The target is NADH-quinone reductase from Alteromonadaceae, possibly a single domain of it.

Target sequence: MPMKYYLSQLSPTQPIDQLTVLAHEMSLYLVKLSINGEEGILYAEDDRPMRFFNAMSIREAFSGFAVRESCMQHDTPYDEMIGNPQRPSSPVTLPFSIDTPY

Starting nanobody, numbered sequentially along the chain: QVQLQESGGGLVQAGGSLRLSCAASGSSLSIWVTGWYRQAPGKQRELVAVIVVRGTRYADSVKGRFTISRDNAKNTVYLQMDSLRPEDTAVYYCNARSLDYPDENYWGQGTQVTVSS

The two are predicted to dock like this:
């Protein structure tokens, strides 16, 4: 069972080793984080996966965090995104810059 | 629902300082995008400074003079304005918007800052 990460609880001094944007066909984005070998999904304060509807909101959320690597996985089924897989998927991994353009 | 109340505006001479406060009620702003915008008469509202979870961003015209900060225990965002200039004269608005609920975007009523030469 993957970890749940909460944005407000992330350590200011702990770098994020990998940030993966999980993209779905309906312009739904979730975020997967790997920190010290522990992989998990970013959750909102109401204990649901935190949903983003554009990439800029993700960049804003992680502005000021130390992120070592970031990428995007496209066409990932929702159940796999939240660690509830019913079947394996073969997501396409694309470059993604976490840096804000401003 | 979130309510934002600005305070700290007023009249100050050029070179002076003011600190604006934006107190929030109804929700914690710890993971919201919160910021200050300003609008001079006849001009469009412009971003002054924004703070998110860890990041800050400033308009070029205020970098080095203004500092945004947040006190999560008081649920309040501050704008420290130093080395004020007459061109900083405007109504300053607090804004808070949710990262994960795009319809949750709130504005304060504004506080007037007037910088005399």
């Amino acid at each position: 069972m993957p970890m749940k990460y909460y944005l407000s609880q992330l350590s200011p001094t702990q770098p994020i080793d990998q940030l993966t944007v999980l993209a779905h066909e309906m312009s739904l984005y979730l975020v997967k984080l790997s920190i010290n070998g522990e992989e998990g999904i970013l959750y909102a304060e109401d204990d649901r996966p935190m949903r983003f509807f554009n990439a800029m909101s993700i960049r804003e959320a992680f502005s000021g965090f130390a992120v070592r690597e970031s990428c995007m996985q496209h066409d990932t089924p929702y159940d796999e995104m939240i660690g509830n897989p019913q079947r394996p998927s073969s997501p396409v991994t694309l470059p993604f810059s976490i840096d804000t353009p401003y | 629902q979130v309510q934002l109340q600005e305070s700290g505006g007023g009249l100050v001479q050029a070179g002076g300082s003011l600190r604006l406060s934006c107190a929030a009620s109804g929700s914690s702003l710890s993971i919201w995008v919160t910021g200050w915008y300003r609008q001079a008469p006849g001009k469009q509202r412009e971003l002054v400074a924004v703070i998110v979870v860890r990041g800050t961003r400033y308009a070029d015209s205020v970098k080095g003079r203004f500092t945004i900060s947040r006190d999560n225990a008081k649920n309040t965002v501050y704008l420290q304005m130093d080395s004020l200039r007459p061109e900083d004269t405007a109504v300053y608005y607090c804004n808070a918007r949710s990262l994960d609920y795009p319809d949750e975007n709130y504005w304060g009523q504004g506080t007037q800052v007037t910088v005399s030469s």

All structures and outcomes here are model predictions, and none comes from an experiment.

Trial 1 introduces I31F, R54F and P102I into the binder, which greatly decreases its predicted affinity. In the starting design, I31 in CDR1 rests on target L7, S8 and E45. R54 in CDR2 lies against target P12, G64 and F65 and hydrogen-bonds to the backbone of L10, while P102 in CDR3 meets target F53. The variant has no reliable bound pose. Two new rings may crowd the interface, but the loss cannot be assigned to any one replacement.

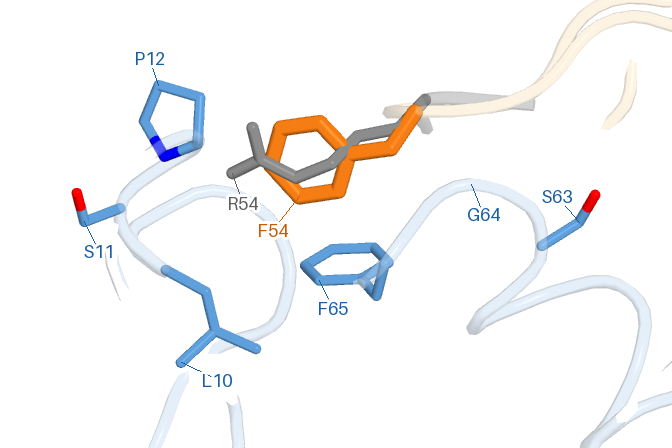
R54F laid onto the earlier pose near target P12, G64 and F65, with the old side chain gray, the new one orange and target residues blue. In every panel, a dashed line is a polar contact in that particular model; a bond that most other predictions lack is treated as absent in the text.

In trial 2, the I31E, R54Y, R97N variant loses much of its predicted affinity. It cannot be placed on the target with confidence. Glutamate puts a negative charge where I31 touches target L7 and the acidic E45, and asparagine cannot keep the salt bridge from R97 in CDR3 to target E60. Either could be costly, as could the bulky tyrosine.

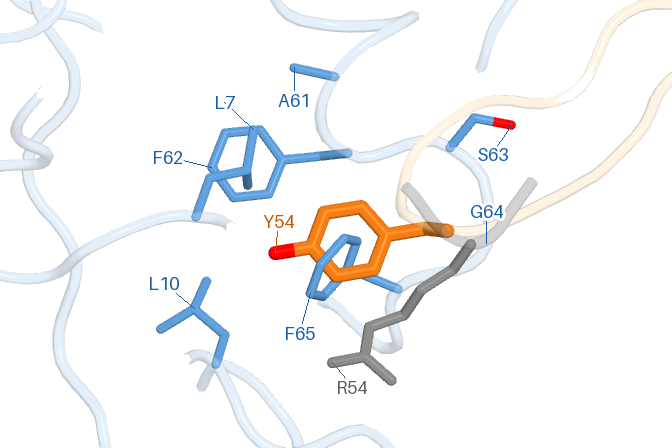
R54Y laid onto the earlier pose near target L10, G64 and F65.

Trial 3 tests R54L, which on this prediction would make binding about the same. Leucine gives up the hydrogen bond to target L10 but still covers P12, G64 and F65. This largely nonpolar loop patch seems to need hydrocarbon contact more than arginine's charge. The starting sequence remains the working design.

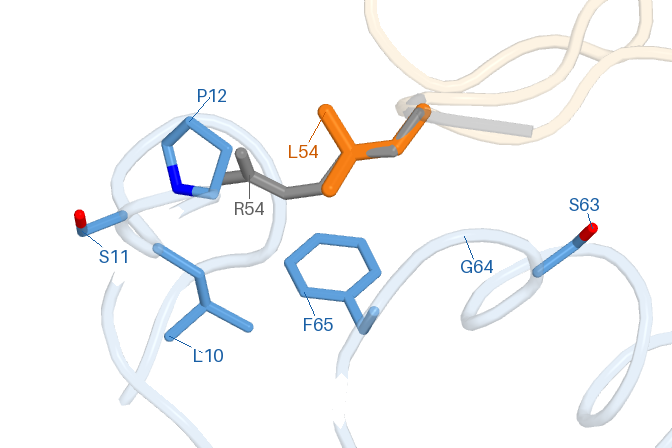
R54L beside target L10, P12, G64 and F65.

Trial 4 introduces I31T, and predicted affinity falls sharply. No dependable pose remains. Threonine keeps isoleucine's branching but is shorter and polar, so the likely cost is nonpolar contact with the target helix at L7 and S8.

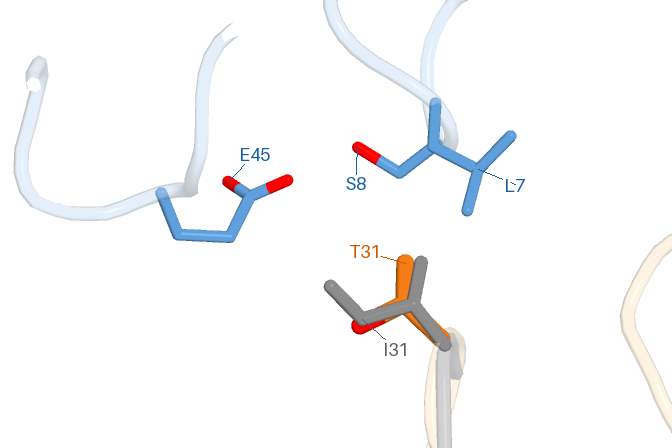
I31T laid onto the earlier pose near target L7, S8 and E45.

In trial 5, the I31L, R57L, L99W variant is predicted to lose much of its affinity. The model finds no convincing complex. Before the replacements, R57 in CDR2 touches target Y102, and L99 in CDR3 sits on target M50 and A61. Tryptophan may be too large there, but the altered shape at 31 and the missing arginine are also candidates.

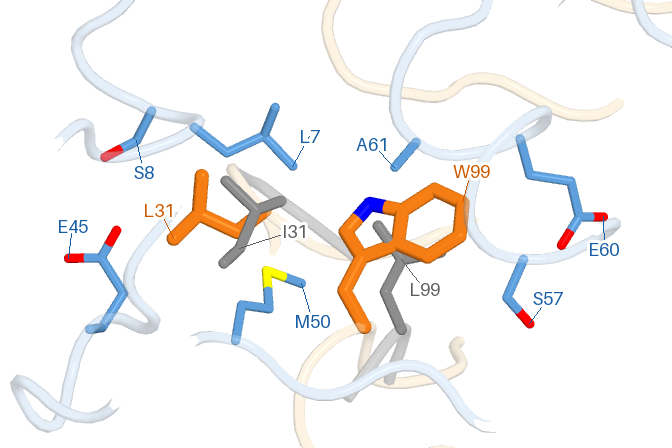
L99W and I31L laid onto the earlier pose near target L7, S8, M50 and A61.

Trial 6 makes R97K, which on this prediction would make binding far weaker. Lysine preserves the positive charge that pairs with target E60, yet the binder no longer settles into a clear pose. The salt bridge probably depends on arginine's longer reach and its flat guanidinium group, which can offer a carboxylate two hydrogen bonds.

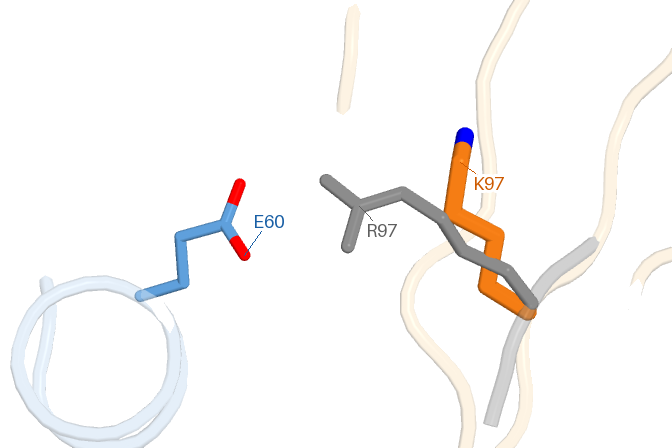
R97K laid onto the earlier pose near target E60.

Trial 7 introduces R57Q, greatly decreasing predicted affinity. Again there is no trustworthy pose. Arginine can lie against an aromatic ring such as target Y102, but that lone contact does not readily explain so large a loss.

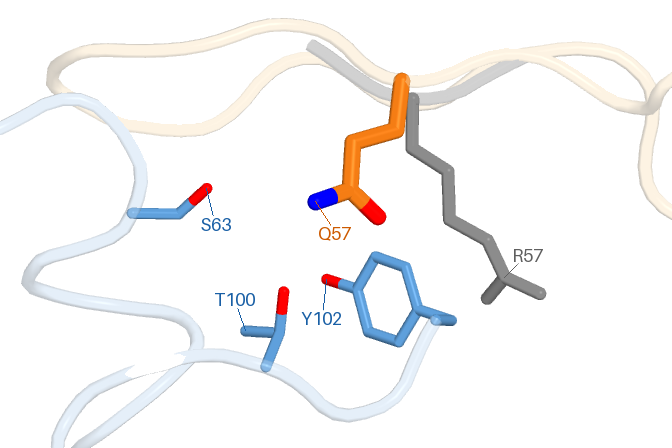
R57Q laid onto the earlier pose near target S63, T100 and Y102.

In trial 8, the R54V, G55S, Y101R variant gains predicted affinity. Valine keeps the contacts with target P12, G64 and F65, without the bond to L10. Where G55 in CDR2 makes a backbone-to-backbone hydrogen bond with target S63, serine both hydrogen-bonds to that residue and presses against it. In CDR3, Y101's hydrogen bond to target D46 goes, and R101 finds no lasting partner. Binder V53 also gains contact with target A61, while binder R57 leaves target Y102. A closer CDR2 fit is a plausible cause, though this trial cannot divide the credit. All three replacements enter the working design.

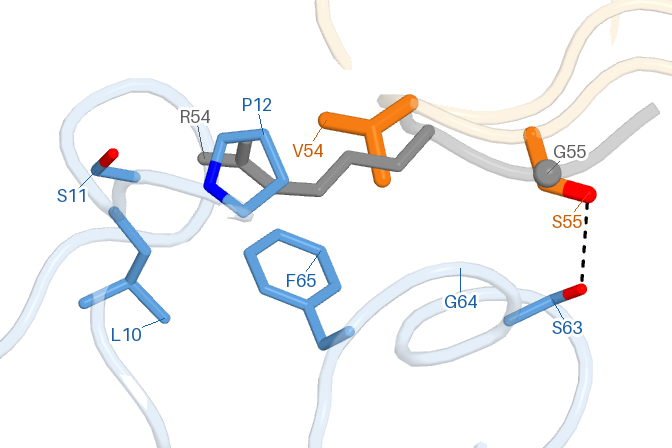
R54V and G55S beside target P12, S63, G64 and F65.

Trial 9 tests L99I, which on this prediction would make binding weaker. In the working design, L99 rests on target A61. Isoleucine touches target M50 and F52 as well, and binder V33 picks up target E60, so the contacts do not explain the decline. Branching closer to the backbone may suit this site less well. L99 stays.

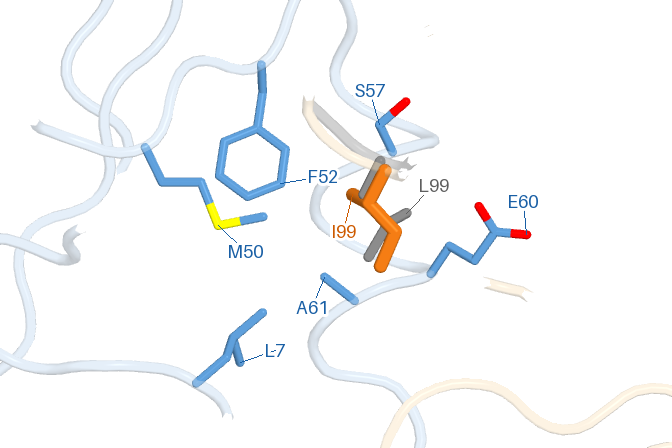
L99I beside target M50, F52 and A61.

Trial 10 introduces V52F into CDR2 and greatly increases predicted affinity. Valine reaches only target E60, whereas the phenyl ring extends across E60, S63 and Y102. Binder S55 trades its packing against target S63 for a hydrogen bond to that residue's backbone, and binder R57 returns to target Y102. The ring probably fills space that valine leaves open and steadies its neighbors. V52F joins the working design.

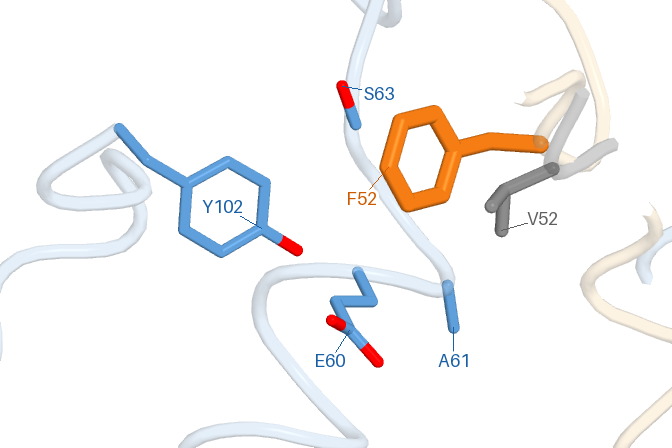
V52F beside target E60, S63 and Y102.

In trial 11, the V53I, S55G, R101Y variant loses a great deal of predicted affinity. At binder position 53 in CDR2, valine contacts target A61 and F65, while the longer isoleucine contacts L7 and F65. Glycine retains only a backbone hydrogen bond to target S63, and the restored tyrosine merely grazes target D46, R48 and R51. Together these suggest a poorer CDR2 fit with little compensation from CDR3.

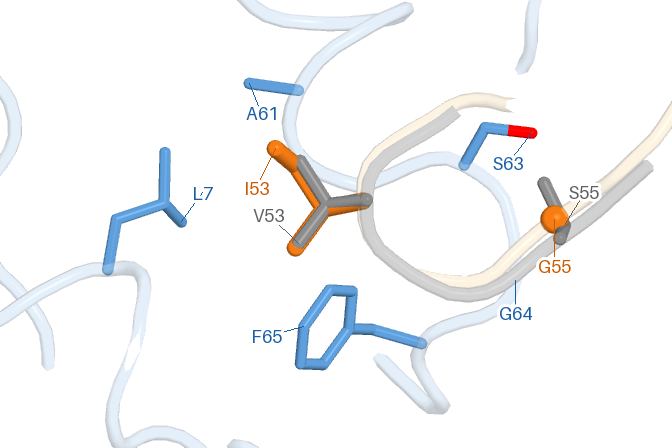
V53I and S55G beside target L7, A61, S63 and F65.

Trial 12 makes S55G alone, which on this prediction would make binding weaker. Serine's two hydrogen bonds to target S63 become a single backbone bond. Its hydroxyl probably helps hold CDR2 against the target loop, and glycine may also loosen the turn. The drop is smaller than in trial 11, suggesting that V53I, R101Y or both add a cost there. S55 stays.

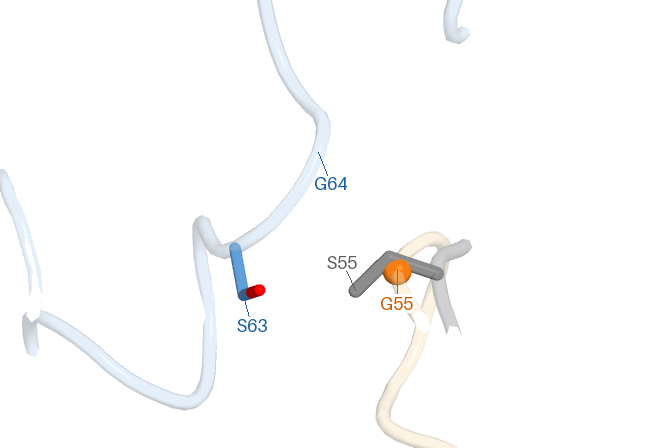
S55G beside target S63 and G64.

Trial 13 introduces I31M, F52L and D100E, and predicted affinity decreases steeply. Methionine keeps target L7 and S8 but loses the contact that I31 now has with M50. Leucine keeps target E60 but lets go of S63 and Y102. At position 100 in CDR3, either acid lies against target M50. Reduced coverage at 31 and 52 is the likeliest explanation, although neither is isolated.

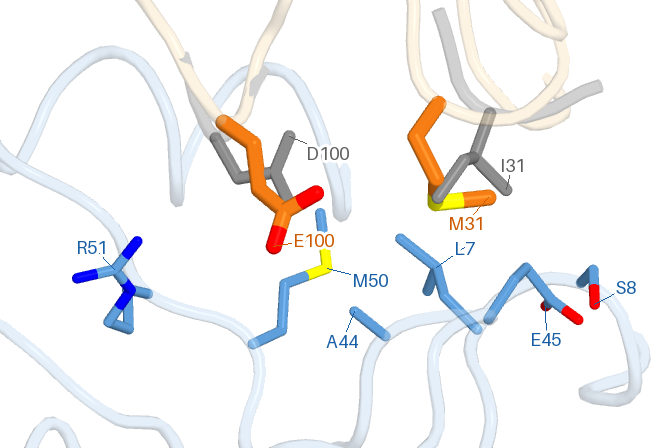
I31M and D100E beside target L7, S8, M50 and R51.

In trial 14, the D100N variant roughly keeps its predicted affinity. Asparagine is close to aspartate in size and meets target M50 just as it does, so the negative charge appears dispensable. The working design retains D100.

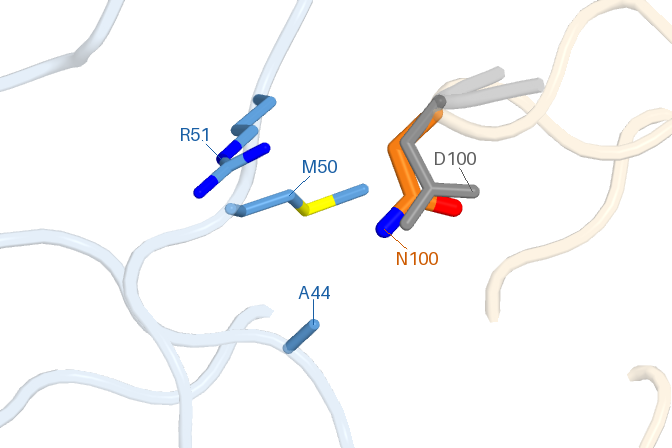
D100N beside target A44, M50 and R51.

Trial 15 combines F52S, V53I and V54M, which on this prediction would make binding much weaker. The complex has no well-defined pose. Serine removes the ring spanning target E60, S63 and Y102, while longer side chains replace the valines that sit against target F65. Lost coverage and crowding could both contribute.

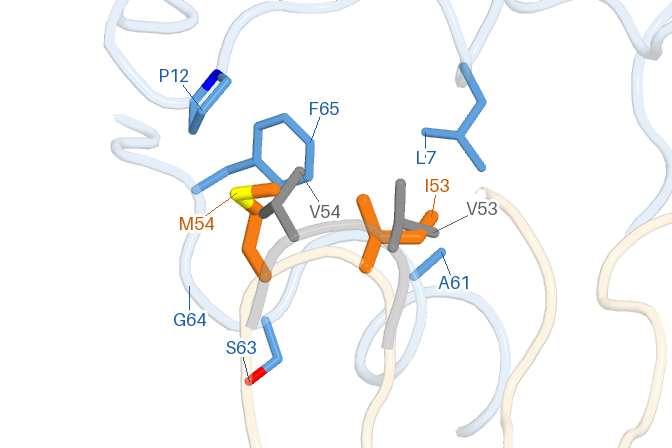
V54M and V53I near target P12, A61, G64 and F65.

Trial 16 introduces F52A and decreases predicted affinity. Alanine only brushes target E60 and reaches neither S63 nor Y102. Binder V33 gains contact with E60, and binder S55 goes back to packing on S63, losing its bond to that backbone. This reverses the shift at S55 seen in trial 10, supporting the idea that the ring helps position its neighbor. Phenylalanine stays.

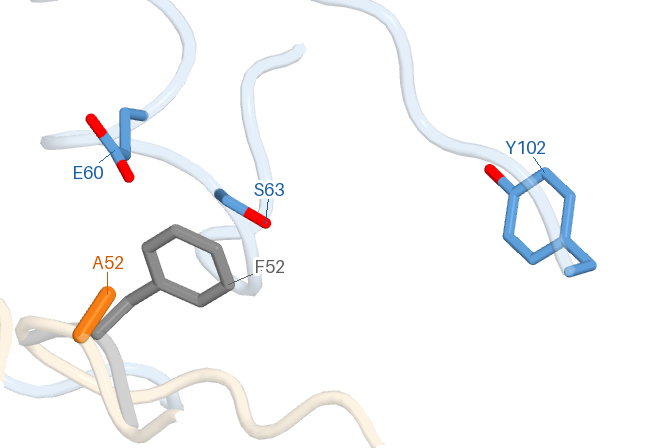
F52A beside target E60, S63 and Y102.

In trial 17, the I31N, V54H, D100Y variant loses much of its predicted affinity. No credible pose is found. Polar side chains replace aliphatic ones facing target L7 and the P12, G64 and F65 patch, and a large ring arrives beside target M50. I31N resembles the costly I31T, but the individual effects are unknown.

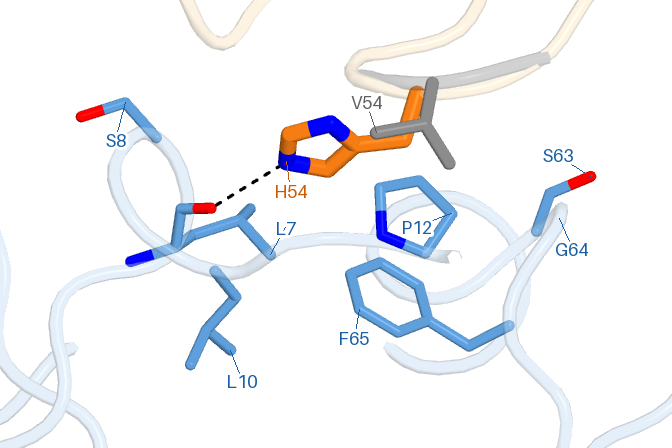
V54H near target P12, G64 and F65.

Trial 18 makes L29I in CDR1, which on this prediction would make binding stronger. Neither side chain has a persistent contact with the target, so the contacts do not explain the gain. An indirect effect on the loop carrying I31 is possible. L29I joins the working design.

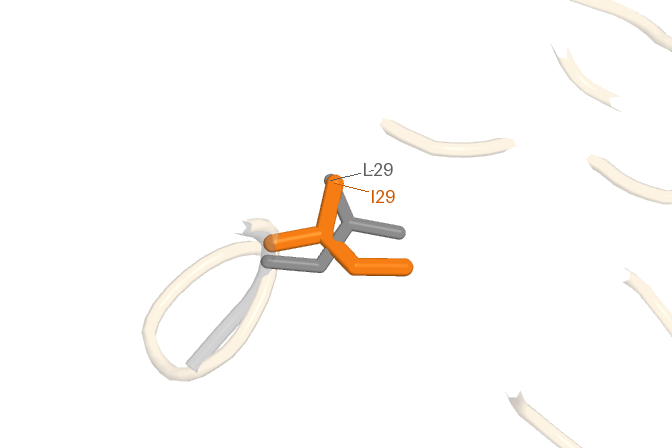
L29I, with no target residue close enough to be drawn.

The best design overall carries L29I, V52F, R54V, G55S and Y101R. It has a confidently modelled interface and is predicted to bind far more strongly than the start.

Final sequence: QVQLQESGGGLVQAGGSLRLSCAASGSSISIWVTGWYRQAPGKQRELVAVIFVVSTRYADSVKGRFTISRDNAKNTVYLQMDSLRPEDTAVYYCNARSLDRPDENYWGQGTQVTVSS

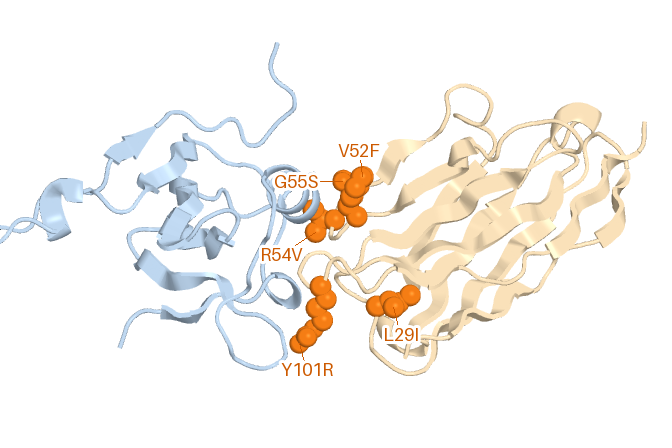
The whole final complex, with the target pale blue, the binder pale orange and side chains that differ from the start as orange spheres.

Against this target, the predictions favor a closely fitted CDR2. Binder position 52 does best with phenylalanine over target E60 and S63, and valine at 53 sits among target L7, A61 and F65. An aliphatic residue such as valine or leucine suffices at 54 for target P12, G64 and F65. Serine at 55 hydrogen-bonds to target S63.

Around that core, the predictions favor isoleucine at 31 against target L7 and S8, arginine at 97 for target E60, and leucine at 99 on the target helix at S57, E60 and A61. Binder position 100 accepts aspartate or asparagine beside target M50, and binder P102 keeps its contact with target F53. Isoleucine at 29 and arginine at 57 are preferred for less clear reasons, while R101 has no demonstrated benefit of its own.

The predictions argue against shrinking 52, returning 55 to glycine, or making I31T, R57Q or even the conservative R97K and L99I. Aromatic residues at 54 and isoleucine at 53 appear only in combinations that fare poorly, so they are suspect but untested alone.